Mutations in a nanobody designed against a MoaD/ThiS family protein

The target was a MoaD/ThiS family protein from Desulfurococcaceae.

Target sequence: MPRIIVEYKMWLREKIGKEYEELELSPGSTLADLVTELVSKYSVLKNIMGDHGGTGLITLVNGRTVPSNYVLKDGDKVIVLPPVSGG

Starting nanobody, numbered sequentially along the chain: QVQLQESGGGLVQPGGSLRLSCAASGRTISDYLMSWFRQAPGKEREFVATAIPDGGGTFYADSVQGRFTVSRDNAKNTVYLQMNSLKPEDTAVYYCAIDNQRKPGDDSYYWGQGTQVTVSS

Folding the sequences together gives this model.
């Protein structure tokens, strides 16, 4: 099972209560799948995203923009940033 | 293999302006999150500004919002920090950083050497 790091930036660190966490995902999990899981885990992310996974949050994999259907790999780091125009 | 070289620091009076540059070599930075941090004497390094790749926007620390502007010139592989309305509290070493490591926290960044900004009358 791929093990990834999720790092929260800006004011999300305070709202989540941690700067980063490690997660184990099912093989074949995409960036969109991860965002859905995070939204279900944290109410602050759910509130930012509404009911749409992947919308309203800014995510980068290993520092880079990737498509939402990018398949996450063991050792990947996903950066989560709050929306630019909202807080 | 990436190298980051900051420039443009110096001594400036309160209310003045400076433009910092961060020239990157060894790696194209256009697709990477690029950030500016600063560290004042006796304090922890703090976030200043970030430029999200692909026109994804910018973020600023509250203390610099409305005064500082981060921008990119992808043709020159360079990131800038325009600092206006400078205050003595902005005195610090300013670092450019690329978030390209598969590690959490400060270890997630590769850091430049820094450029000193001193705001003093």
């Amino acid at each position: 099972m791929p093990r990834i790091i999720v790092e929260y930036k800006m004011w999300l660190r305070e709202k989540i209560g941690k700067e980063y966490e490690e997660l184990e995902l099912s093989p074949g999990s995409t960036l969109a799948d991860l965002v859905t899981e995070l939204v279900s885990k944290y109410s602050v992310l759910k509130n930012i995203m509404g009911d749409h996974g992947g919308t309203g949050l800014i995510t980068l994999v290993n520092g880079r923009t990737v498509p939402s259907n990018y398949v996450l790999k063991d050792g990947d780091k996903v950066i989560v940033l709050p929306p630019v125009s909202g807080g | 293999q990436v190298q980051l070289q900051e420039s443009g620091g110096g001594l400036v009076q309160p209310g003045g302006s400076l433009r910092l540059s961060c020239a990157a070599s060894g790696r194209t930075i256009s697709d990477y999150l690029m950030s500016w941090f600063r560290q004042a004497p006796g304090k922890e390094r703090e976030f200043v500004a970030t430029a999200i790749p692909d026109g994804g926007g910018t973020f600023y620390a509250d203390s610099v919002q409305g005064r500082f502007t981060v921008s990119r010139d992808n043709a020159k592989n360079t990131v800038y920090l325009q600092m206006n309305s400078l205050k003595p509290e902005d005195t610090a070493v300013y670092y450019c950083a690329i978030d390209n490591q598969r590690k959490p926290g400060d270890d997630s960044y590769y850091w430049g050497q820094g450029t000193q900004v001193t705001v003093s009358s």

All structures and binding effects described here are computational predictions, not measurements.

The first variant carried P53V in CDR2, which sharply lowered predicted binding relative to the starting design, the initial reference. The binder's Pro53 had rested against target Leu60, and with valine no reliable complex could be modelled. Valine is similarly small and nonpolar, so the loss may reflect the way proline's ring constrains the loop.

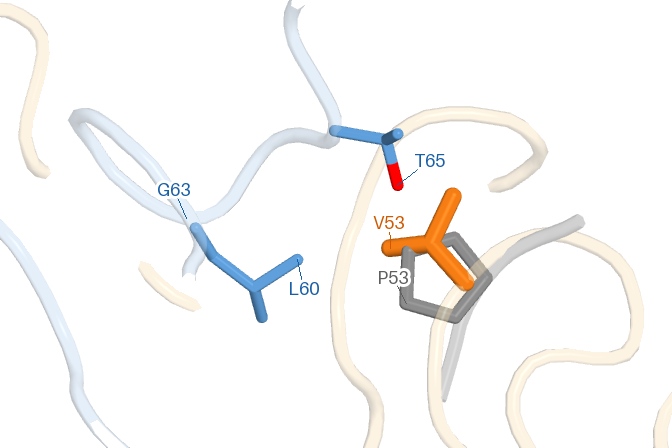
P53V overlaid on the reference pose near target Leu60, Gly63 and Thr65, with the old side chain gray, the new one orange and target residues blue. Only one of the repeated predictions is pictured each time, with dashes for its possible hydrogen bonds; the text counts only contacts that most of the models share.

The next mutation was Y109K in CDR3. It severely hurt predicted binding. Tyr109 had formed a hydrogen bond to target Lys9, whereas the variant had no dependable binding mode. Lysine cannot accept that bond as a tyrosine hydroxyl can, and its positive charge may also have repelled Lys9.

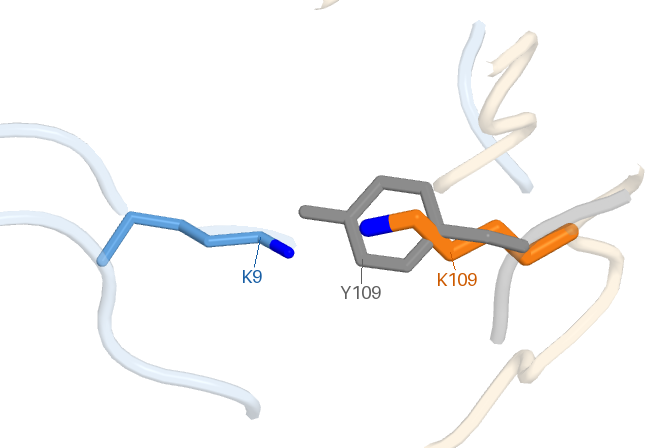
Y109K overlaid on the reference pose beside target Lys9.

As a result of F59S in CDR2, predicted affinity was neither gained nor lost. Phe59 had covered a nonpolar patch formed by target Met10, Leu81, Pro82, Pro83 and Val84, of which serine reached only Met10 and Val84. The binder's Ile52 shifted from Leu81 to Val84, and its Phe47 left Met10. The large ring appeared dispensable despite its broad footprint, but the reference was retained.

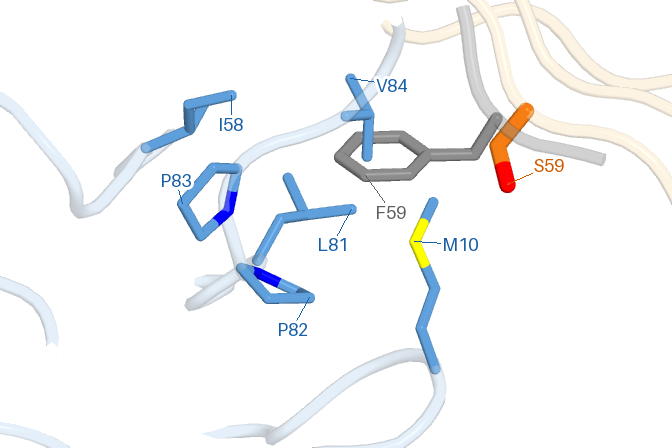
F59S beside target Met10, Leu81, Pro82, Pro83 and Val84.

The L33D variant, altered in CDR1, was predicted to be a far worse binder than the reference. Leu33 had lain against target Leu60 while its backbone formed a hydrogen bond with that of target Gly63. With aspartate, the binder could not be placed with confidence. A short, charged side chain probably suited this hydrophobic spot poorly, since burying a carboxylate strips away its water.

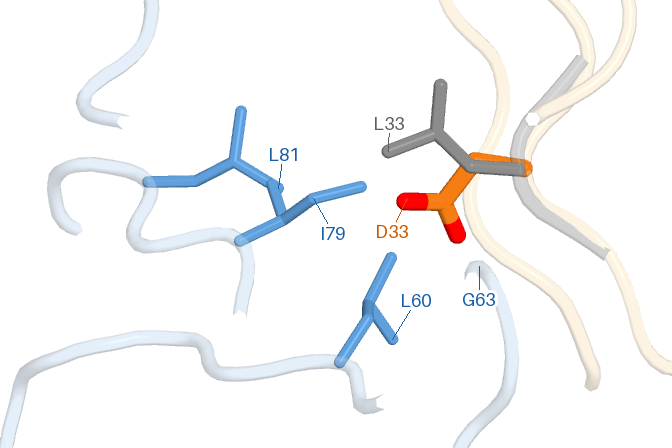
L33D overlaid on the reference pose near target Leu60, Gly63, Ile79 and Leu81.

Introduced together, D31E in CDR1 and P53A in CDR2 compromised predicted affinity. Asp31 had only grazed target Gly63, Arg64 and Thr65, while Pro53 had contacted target Leu60. The variant's position on the target was uncertain. A second unfavorable result without Pro53 was consistent with a need for its ring, although the longer acid at position 31 could also have contributed.

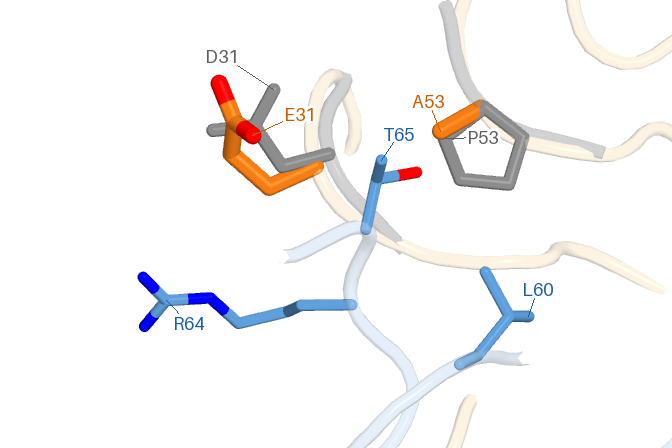
D31E and P53A overlaid on the reference pose near target Leu60, Arg64 and Thr65.

When Y109Q was introduced, the predicted complex was much weaker. No credible pose emerged to replace the one in which Tyr109 bonded to target Lys9. Glutamine is neutral and can accept hydrogen bonds, so charge repulsion could not be the general explanation at this position. Tyrosine's reach and rigid ring probably mattered.

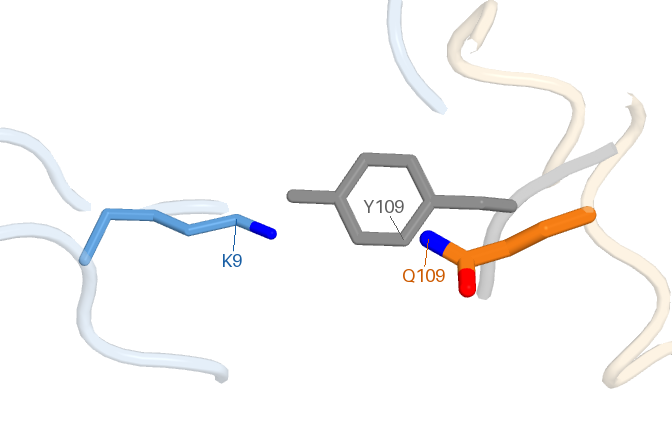
Y109Q overlaid on the reference pose beside target Lys9.

The F59M mutation kept predicted binding steady. Methionine preserved Phe59's contacts with target Met10, Leu81, Pro82 and Val84 and lost the one with Pro83, as suits a flexible nonpolar chain on a hydrophobic surface. Because serine had been tolerated too, position 59 seemed to ask little of its side chain. Phenylalanine stayed in the reference.

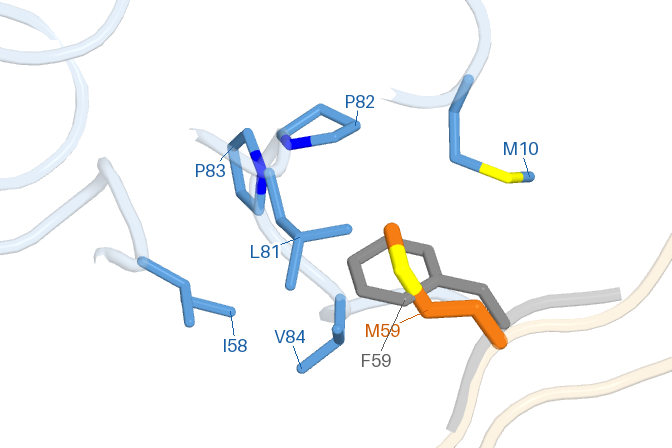
F59M beside target Met10, Leu81, Pro82, Pro83 and Val84.

Another variant paired T58S in CDR2 with Y109F in CDR3. The pair greatly hurt predicted binding and left no well-defined complex. The binder's Thr58 had made only marginal contact with target Val84, whereas phenylalanine lacks the hydroxyl with which Tyr109 could bond to target Lys9. Taken with the lysine and glutamine variants, this suggested a need for both ring and hydroxyl, though an effect of T58S was not excluded.

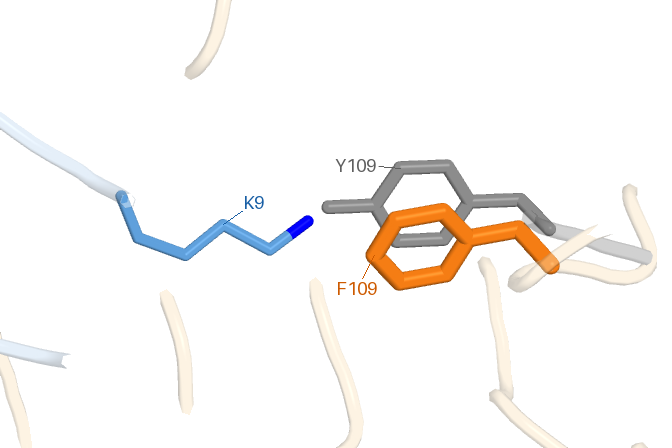
Y109F overlaid on the reference pose beside target Lys9.

As a result of G56R in CDR2, predicted affinity was gained. Gly56, having no side chain, had scarcely reached target Ile58 and Val84, whereas arginine settled against Ile58. No salt bridge appeared, so the benefit plausibly came from the long aliphatic part of arginine covering a hydrophobic residue. This variant became the reference.

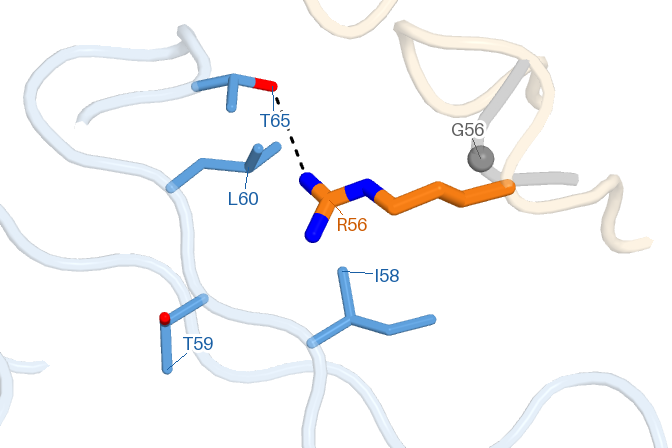
G56R near target Ile58, Thr59, Leu60 and Thr65.

The variant with N100E and S108F, both in CDR3, was predicted to be a far worse binder than the new reference. In that reference, Asn100 lightly touched target Asn62, and Ser108 brushed target Glu7, Lys9 and Lys77. The variant lacked a trustworthy pose. A bulky ring among those charged residues, or an added charge within the loop, may have disturbed CDR3, but the two effects were not separated.

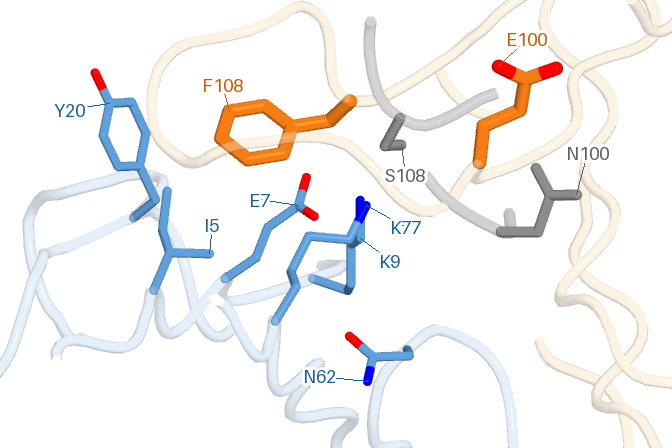
N100E and S108F near target Glu7, Lys9, Asn62 and Lys77.

Introduced into the binder, R56G in CDR2 and P104V in CDR3 heavily compromised predicted affinity. Arg56 had contacted target Ile58, and Pro104 had sat against target Ile5 and Tyr20, but the variant could not be reliably positioned. Restoring glycine made this simply the starting design plus P104V, and the starting design had a defined interface. That implicated the loss of proline, which probably shaped the loop as well as fitting against the target's aromatic ring.

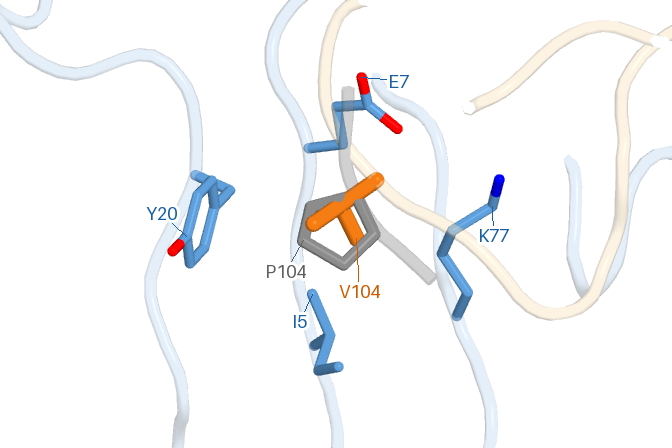
P104V near target Ile5, Glu7, Tyr20 and Lys77.

When D31T and Y32H were introduced into CDR1, the predicted complex was much weaker, and its geometry was uncertain. Asp31 had been at the fringe of target Gly63, Arg64 and Thr65, while Tyr32 had lain against Gly63 and Arg64. The smaller, more polar histidine may have covered this loop less well. However, both variants that replaced Asp31 had fared poorly, so neither mutation could be singled out.

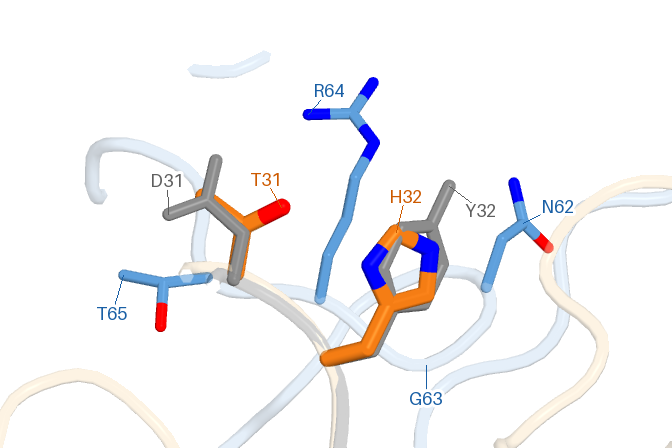
D31T and Y32H overlaid on the reference pose near target Asn62, Gly63, Arg64 and Thr65.

Together, D54E in CDR2 and D106Y in CDR3 raised predicted binding. Glu54 still touched target Thr65 but lacked the hydrogen bond that Asp54 had made, and position 106 had no persistent target contact with either residue. Elsewhere, the binder's Ile52 gained target Val84, its Phe47 lost Met10, and its Phe59 lost Pro82 and Val84. These contacts did not explain the improvement, and neither mutation was tested alone. Both were carried into the reference.

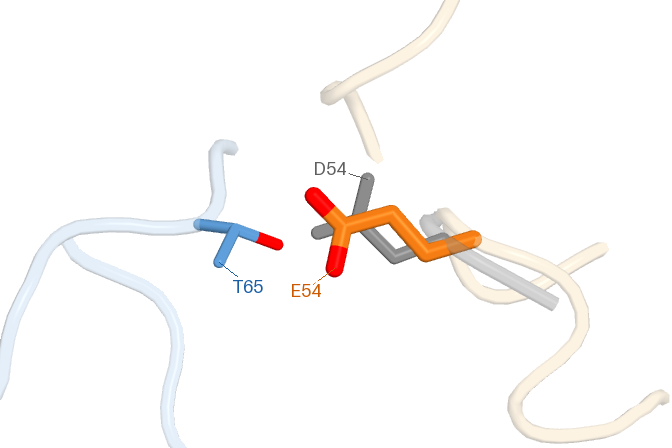
D54E beside target Thr65.

The next variant combined R102V and P104N in CDR3. These badly hurt predicted binding, and no convincing complex was obtained. Arg102 had contacted target Asn62 and formed a salt bridge with target Asp76, while Pro104 had rested on target Tyr20. Valine cannot pair with an acid, and asparagine is more polar and flexible than proline, so either mutation could have unsettled the loop.

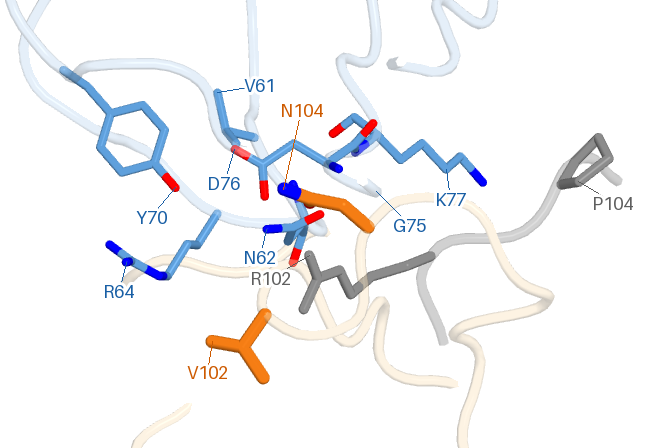
R102V and P104N overlaid on the reference pose near target Asn62, Gly75, Asp76 and Lys77.

As a result of R102H and P104I, much of the predicted affinity was lost. Again the binding mode was unresolved. Histidine is shorter than arginine and mostly uncharged, making it an unlikely substitute in the salt bridge with target Asp76. Isoleucine kept position 104 nonpolar, but like valine and asparagine it lacks proline's backbone constraint. Since Arg102 was only ever replaced along with Pro104, its own importance remained an inference.

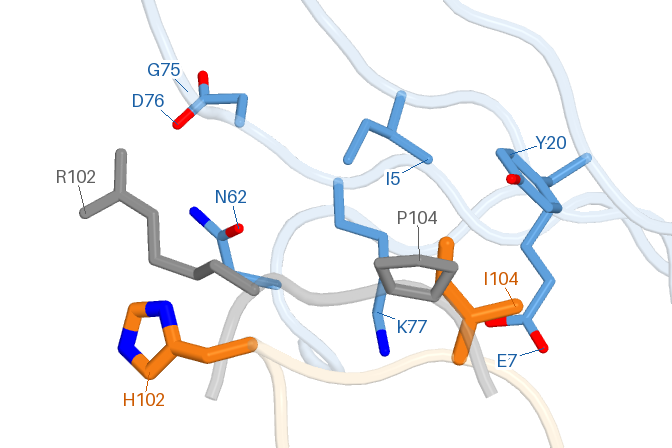
R102H and P104I near target Tyr20, Asn62, Asp76 and Lys77.

The E54T variant was predicted to be about as good a binder as the reference. The shorter threonine gave up Glu54's contact with target Thr65. Meanwhile, the binder's Phe47 regained target Met10 and its Phe59 regained Pro82 and Val84, while its Ile52 left Val84. Neither a negative charge at position 54 nor its contact with Thr65 appeared essential. Glu54 was retained.

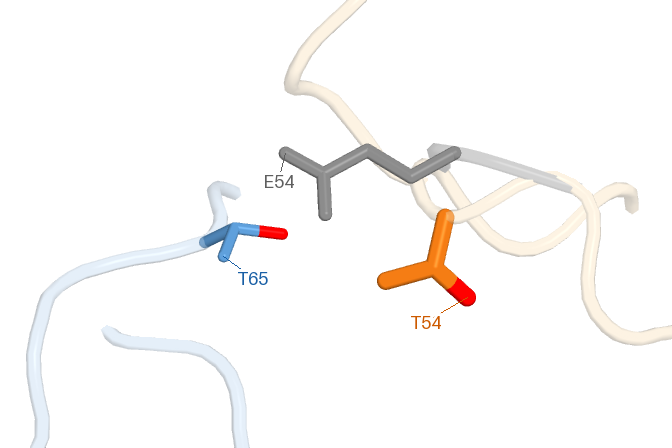
E54T beside target Thr65.

Introduced into CDR2, P53L severely compromised predicted affinity. This time a pose was obtained, in which leucine contacted target Thr65 instead of Leu60. The binder's Asp31 lost a backbone hydrogen bond with Thr65, its Glu54 lost contact with the same residue, and its Ile52 left target Leu81. Gains in CDR3, including a salt bridge from Asp99 to target Lys9, did not compensate. Alongside the valine and alanine variants, this suggested that proline's shape mattered more than nonpolar bulk.

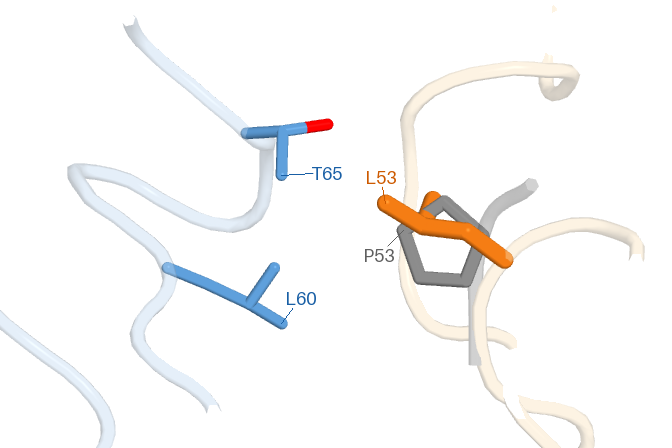
P53L near target Leu60 and Thr65.

When T50Y was introduced into CDR2, the predicted complex was tighter. Thr50 had made no lasting target contact in the reference, whereas tyrosine reached target Lys9 and Met10. Its ring probably filled spare room against the nonpolar portions of both residues. The binder's Phe47 also recovered Met10, and its Phe59 recovered Pro82 and Val84, although Ile52 lost target Ile58 and Val84 and Glu54 lost Thr65. This variant became the reference.

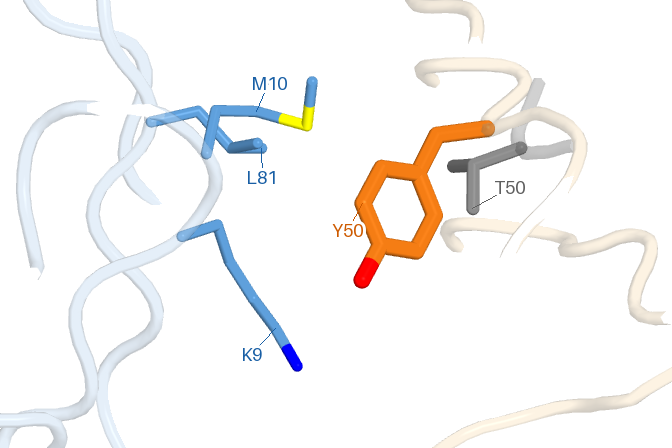
T50Y near target Lys9, Met10 and Leu81.

The L33F mutation in CDR1 sharply lowered predicted binding. Phenylalanine kept Leu33's contact with target Leu60 and its backbone hydrogen bond with Gly63, and it additionally pressed against Gly63 and Ile79. However, the binder's Asp99 lost its own contact with Ile79, and its Asp31 lost the backbone bond with target Thr65. The larger ring may have crowded its neighbors. Together with L33D, this suggested that the site needed a nonpolar residue of about leucine's size.

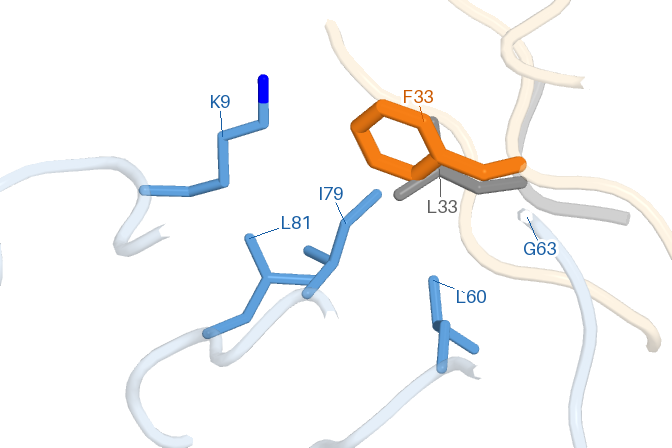
L33F near target Leu60, Gly63, Ile79 and Leu81.

The best design overall was the T50Y variant, which also carried D54E, G56R and D106Y. It had a confidently modelled interface and was predicted to bind far better than the starting nanobody.

Final sequence: QVQLQESGGGLVQPGGSLRLSCAASGRTISDYLMSWFRQAPGKEREFVAYAIPEGRGTFYADSVQGRFTVSRDNAKNTVYLQMNSLKPEDTAVYYCAIDNQRKPGYDSYYWGQGTQVTVSS

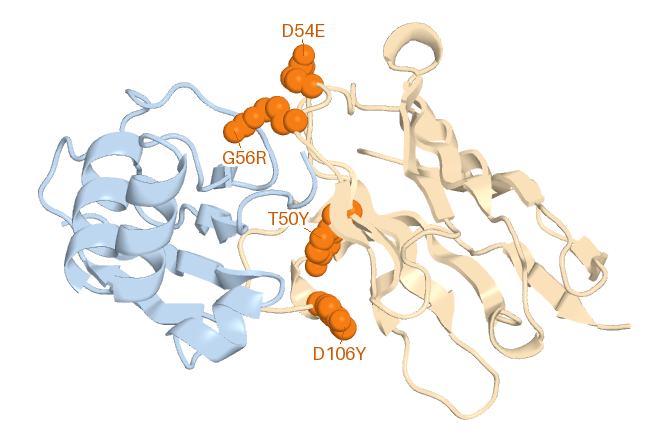
The final complex, with the target pale blue, the binder pale orange and the side chains that differ from the start shown as orange spheres.

For this target, the predictions favored close-fitting nonpolar residues on the hydrophobic surface. The binder's Leu33 and Pro53 covered target Leu60, while Tyr50, Phe47 and Phe59 gathered around target Met10. CDR1 held the target's adjoining loop through Tyr32 against Gly63 and Arg64, and through backbone hydrogen bonds from Leu33 to Gly63 and from Asp31 to Thr65.

Along the target's charged strands, the predictions favored the original polar partners in CDR3. Tyr109 bonded to target Lys9, Arg102 paired with target Asp76, and Asp99 and Ser108 engaged target Lys77. The backbones of Lys103 and Gly105 bonded to target Lys77 and Glu7, respectively, with Pro104 between them resting on target Tyr20.

Predicted binding improved where longer side chains replaced small ones and reached nearby surface, as with Tyr50 and Arg56, although Arg56's contact with target Ile58 was not evident in the final model. Positions 54 and 59 tolerated change. The predictions argued against replacing Pro53, Pro104 or Tyr109, and against charge or extra bulk at position 33, even when that bulk added contacts.